Q: The target is a bacterial PIN domain-containing protein.

Target sequence: MKYLLDTHAFLWAVFSPEKLSVNAKLLIKDGENLLFLSTISFWEISLKYGLGKLELTGCVPEELPEVASAMQLELLHPSPEDMASFHRLPRVAHKDPFDRLIIWQTLQNKLHLVSKDQRLSEYQPLGLKVVW

Starting minibinder: QYVPAELSPDAQRRAEFLLSLLLRWGISKETIGEVIELVVIHVDGPGYRVFIDERNRIVVLKKKSPNQ

Predicted starting complex, target first:
């Protein structure tokens, strides 16, 4: 299976693995699974860190890509085609722009999204596969 | 049922890198052990337990095969 970690799932895997669900830990542990992290997650972390809305224990955002690599997370880069077609993602009540970009990448690359966010159920009729 | 075990070279390299980095950040040894264990099981397969000892060494155990 191919899984994309959302930003919170990645941060918990690094800083607070106890906050991952039992199922999320099993998915991450299974070497038959391909694990992805969007480079949009690094932008989200960097922006929120600079605004004082996210704190990192003892490090700066620039150090996180090396951790993702060490965890064998493959980086999912936004393609020009995916970014240009983002307007095709229907509007729903959920409106966080980082989440919507990551959702669009998930749909376009036919991945399963690993996320605790229950509001993502609004995207499941659009084909979003969410696990936790 | 857990006995000492060795990691593959790839898992060992990743574990050592994560240990050195997360210790420098001030992450607790308990958390570091959990993070490394996730990675070790992903790379080398199931049955591993990992923790960090008082001398900052990676301690690796593997569940004994039930038919051994």

A: All structures and binding outcomes here are computed rather than measured, so they may be mistaken.

Q: Gain, loss or no change from H42R?

A: A predicted gain. In the binder's second helix, His42 hydrogen-bonds to the backbone of target Ile28, Lys29 and Asp30. Arg42 keeps these bonds and adds others to the target's Asn33 backbone and Gln72, probably through its longer reach and extra donors. This variant becomes the current lead.

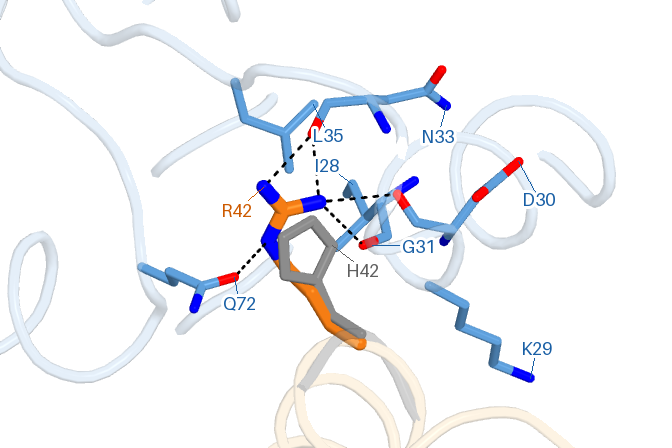
H42R, with the old side chain gray, the new one orange, and target residues including Ile28, Asp30, Asn33 and Gln72 blue. These views use one predicted model apiece and draw its polar contacts as dashes; the discussion ignores those that don't recur across predictions.

Q: Does R42L compromise recognition of the target?

A: Yes, predicted recognition suffers greatly. No reliable pose emerges, but leucine's side chain cannot supply arginine's hydrogen bonds, a likely cause.

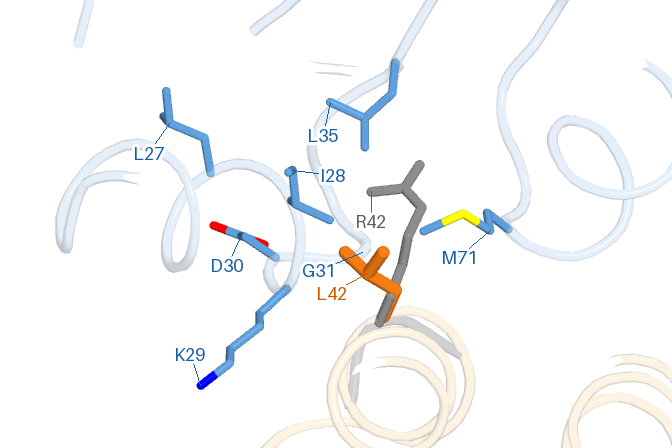
R42L laid onto the earlier pose, near target Ile28, Lys29 and Asp30.

Q: Does the T31P variant still hold onto the target as well?

A: No, it is predicted to hold far less well. Binder Thr31 rests against target Pro17, whereas Pro31 finds no lasting contact and the pose changes. Proline may distort the second helix.

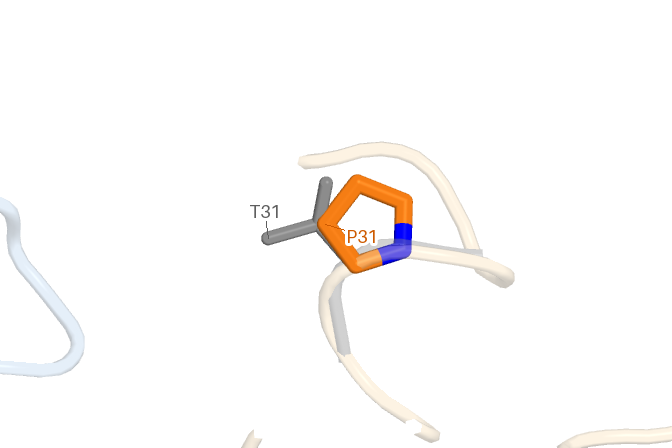
T31P, with the old binder laid onto the new pose and no target residue close enough to draw.

Q: Is the binder worse than the current lead after R42Y?

A: Yes, far worse in the prediction, with no dependable pose. A rigid ring with one hydroxyl probably cannot reproduce arginine's bonds to the target backbone.

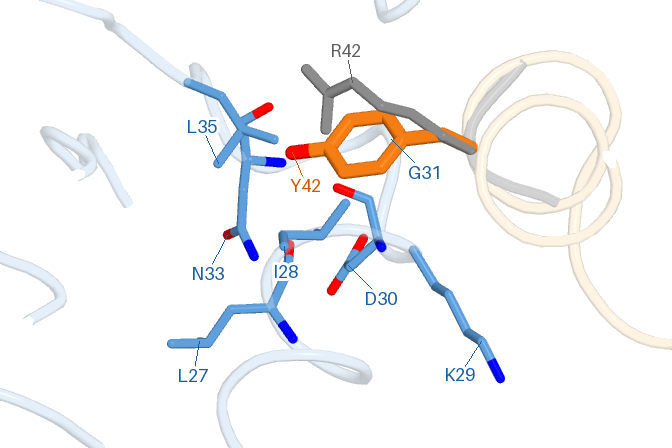
R42Y laid onto the earlier pose, near target Ile28, Asp30 and Asn33.

Q: Does R42T make the binder less sticky toward the target?

A: Yes, much less sticky, as modelled. The pose is uncertain; threonine can donate a hydrogen bond but is presumably too short to span arginine's partners.

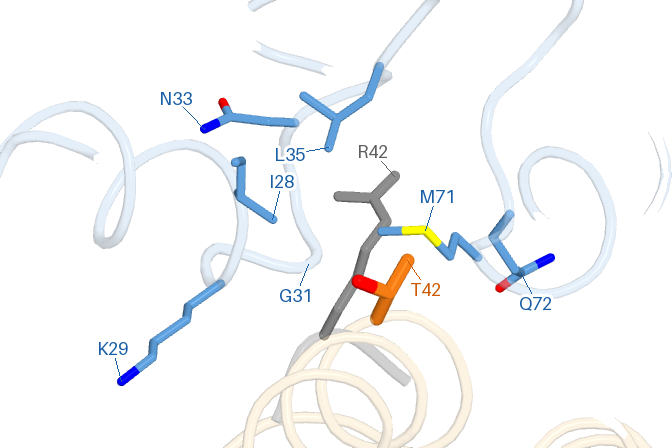
R42T near target Ile28, Asn33 and Gln72.

Q: Gain, loss or no change from L18V?

A: A large predicted loss. Leu18, in the binder's first helix, lies against target Ala70, and the variant cannot be placed reliably. Valine's shorter reach or poorer fit in helices could be responsible.

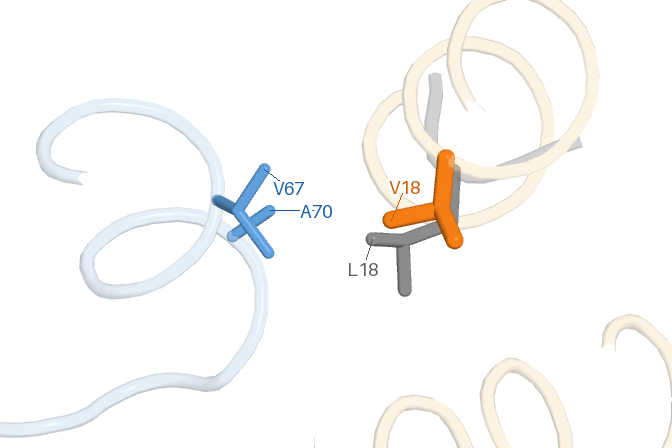
L18V near target Val67 and Ala70.

Q: Does E34D compromise recognition?

A: Yes, severely, in the prediction. Glu34, in the binder's second helix, touches target Pro17 despite the like charge of target Glu18 nearby. Asp34 makes no stable contact, and binder Arg14 and Thr31 lose their packing with target Ala70 and Pro17, respectively. Side-chain length may matter here.

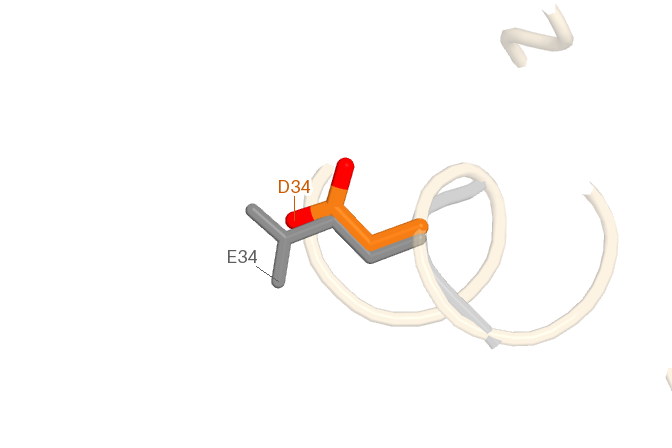
E34D, with the old binder laid onto the new pose and no target residue within drawing range.

Q: Does the E34R variant hold on as well as the current lead?

A: No, its predicted hold is far weaker. Arg34 forms a salt bridge with target Glu18, but neither it nor binder Thr31 touches target Pro17, and binder Leu38 leaves target Lys25. The lost packing seems to outweigh the better charge match.

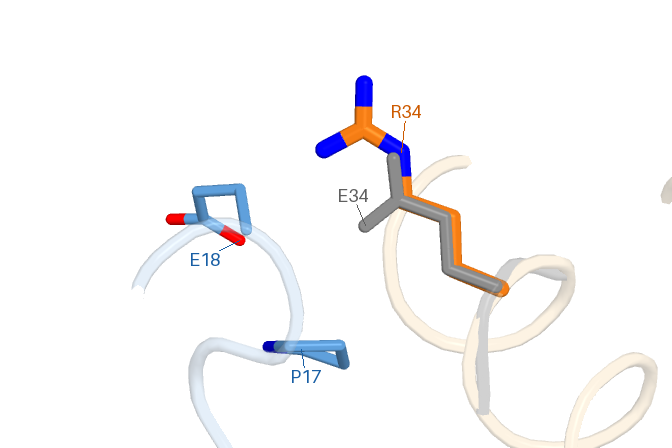
E34R near target Pro17 and Glu18.

Q: Is the binder worse after W25Y?

A: No, predicted binding is about the same. Trp25, in the binder's first helix, nestles against target Phe15, Gly58, Cys59, Glu63, Leu64 and Val67. Tyr25 gives up the last two but hydrogen-bonds to Glu63, while binder Arg42 gains packing against target Gln72. A smaller aromatic ring apparently suffices, though the current lead keeps Trp25.

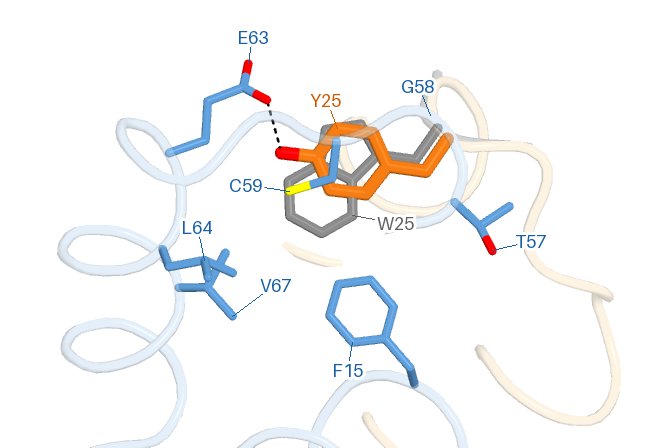
W25Y near target Phe15, Glu63, Leu64 and Val67.

Q: Does V35M make the binder less sticky?

A: Yes, it is predicted to be far less sticky. Val35, in the binder's second helix, fits against target Val14 and Pro17. Met35 instead meets target Ala70 in a different pose, suggesting that it fits the original site poorly.

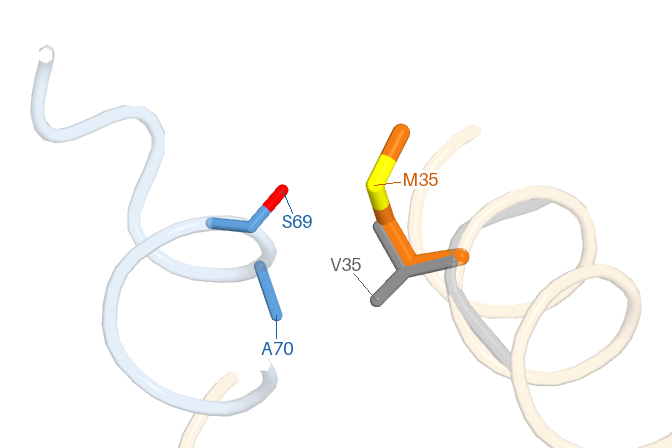
V35M near target Ser69 and Ala70, with the old binder laid onto the new pose.

Q: Gain, loss or no change from R42E?

A: A large computed loss. Glutamate cannot donate arginine's hydrogen bonds to backbone carbonyls, which may explain why the pose changes. Binder Glu42 ends up beside the similarly charged target Glu66.

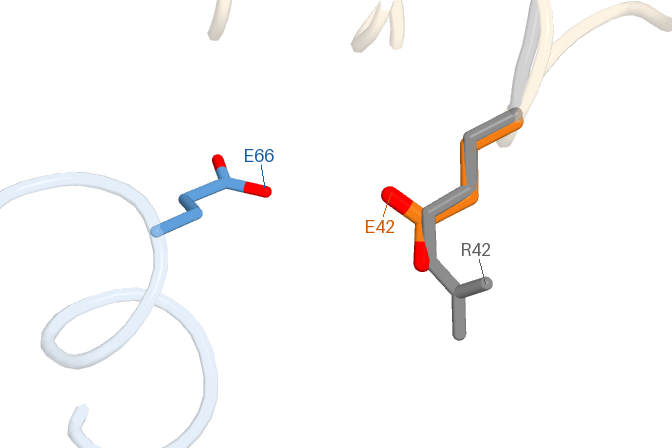
R42E near target Glu66, with the old binder laid onto the new pose.

Q: Does F17K compromise recognition?

A: No, predicted recognition improves. Phe17, in the binder's first helix, leans on target Glu66 and Ala70. Lys17 preserves both contacts and adds a salt bridge to Glu66, which binder Leu21 now also touches. Adding a complementary charge while retaining packing probably helps. The current lead is now H42R/F17K.

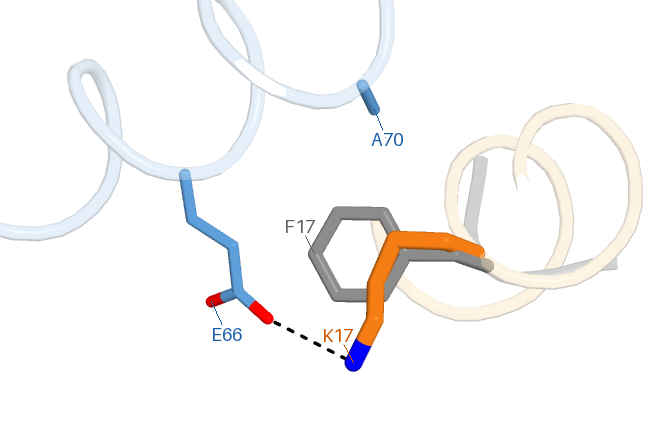
F17K near target Glu66 and Ala70.

Q: Does the V39Y variant still hold on as well?

A: No, its modelled hold is much weaker. Val39, in the binder's second helix, contacts target Met71, and Tyr39 also reaches target Gln72. However, binder Arg14, Trp25 and Val35 lose packing with target Ala70, Leu64 and Val14, respectively. The bulky ring may wedge the surfaces apart.

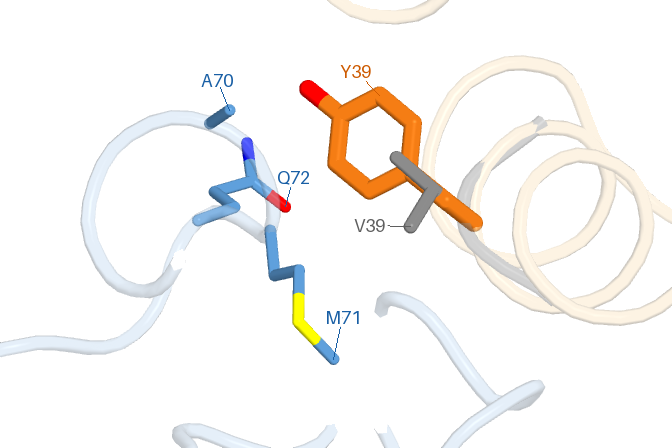
V39Y near target Ala70, Met71 and Gln72.

Q: Is the binder worse after I41N?

A: No, it is expected to bind about equally. Either side chain touches target Lys29 from the second helix. Binder Glu37 gains a salt bridge with that lysine, perhaps offsetting the packing that binder Lys17 and Arg42 lose with target Ala70 and Gly31. The current lead retains Ile41.

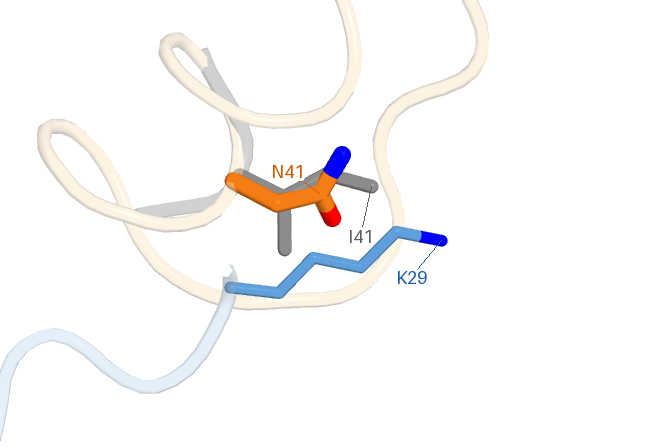
I41N near target Lys29.

Q: Does V35R make the binder less sticky?

A: Yes, predicted stickiness falls. Arg35 trades valine's contacts with target Val14 and Pro17 for one with target Met71 and a hydrogen bond to the target's Ala13 backbone. Binder Glu34 also pairs with target Lys25, but these additions apparently cannot replace valine's compact, nonpolar fit.

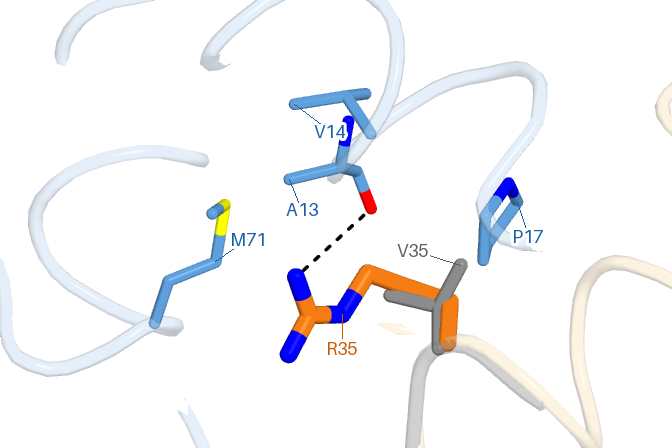
V35R near target Ala13, Val14, Pro17 and Met71.

Q: Gain, loss or no change from I27F?

A: A large predicted loss. This binder loop position touches target Phe15 either way, while binder Trp25 loses target Leu64. Those contacts leave the size of the drop unexplained, since W25Y loses Leu64 too.

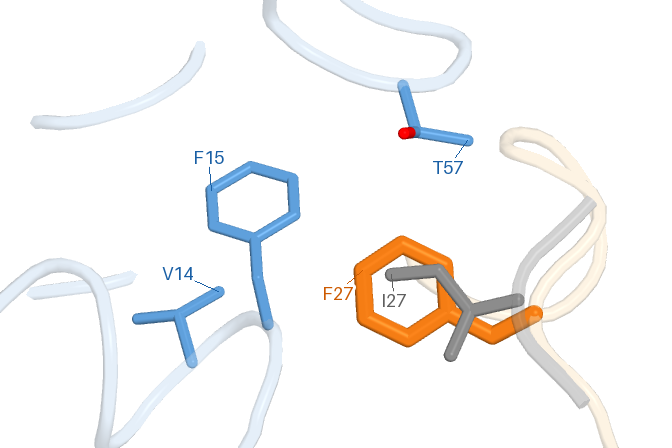
I27F near target Val14, Phe15 and Thr57.

Q: With Lys17 in the binder, does E34R compromise recognition?

A: No, predicted recognition is essentially unaffected. Arg34 again replaces repulsion from target Glu18 with a salt bridge, but now stays against target Pro17. That may be why this trial differs from the earlier one. The substitution is not carried forward.

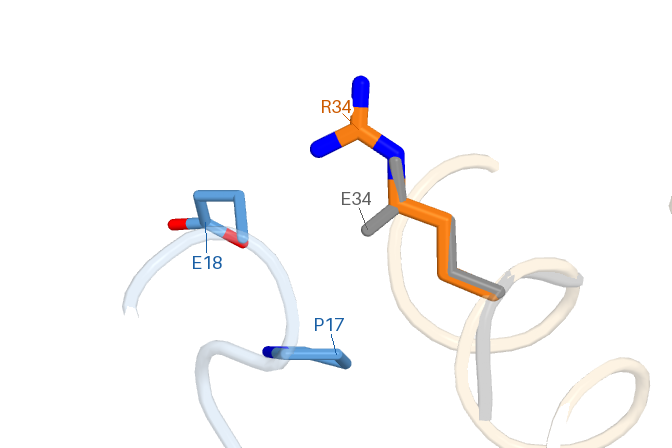
E34R beside target Pro17 and Glu18.

Q: Which design is best overall?

A: H42R/F17K, which is predicted to bind far better than the start, with a confidently modelled interface.

Its sequence: QYVPAELSPDAQRRAEKLLSLLLRWGISKETIGEVIELVVIRVDGPGYRVFIDERNRIVVLKKKSPNQ

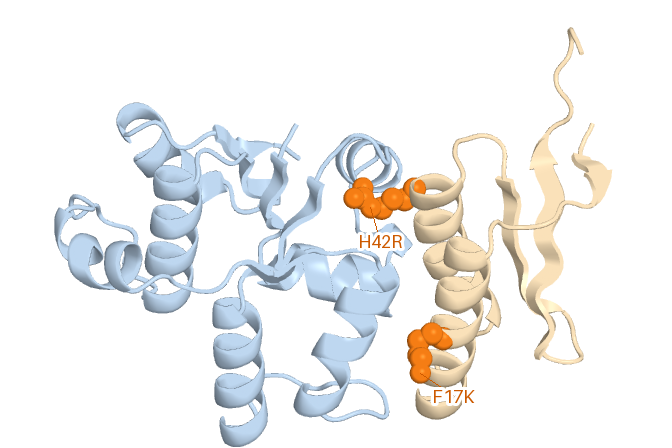
The whole final complex, target pale blue and binder pale orange, with the H42R/F17K side chains as orange spheres.

Q: What does this target want from a binder?

A: The predictions favor arginine at binder position 42, donating hydrogen bonds to the target backbone, and lysine at 17, pairing with target Glu66. Binder Arg14 also bonds to the target backbone, and Arg24 pairs with target Glu63.

For packing, they favor tryptophan or tyrosine at binder position 25, along with Leu18, Ile27, Thr31 and compact valines at 35 and 39. Position 41 accepts isoleucine or asparagine, and 34 seems to tolerate either charge provided packing on target Pro17 survives.

They disfavor replacing binder Arg42, enlarging 27, 35 or 39, shortening 18 or 34, and putting proline at 31. New polar contacts appear most useful when existing packing stays intact.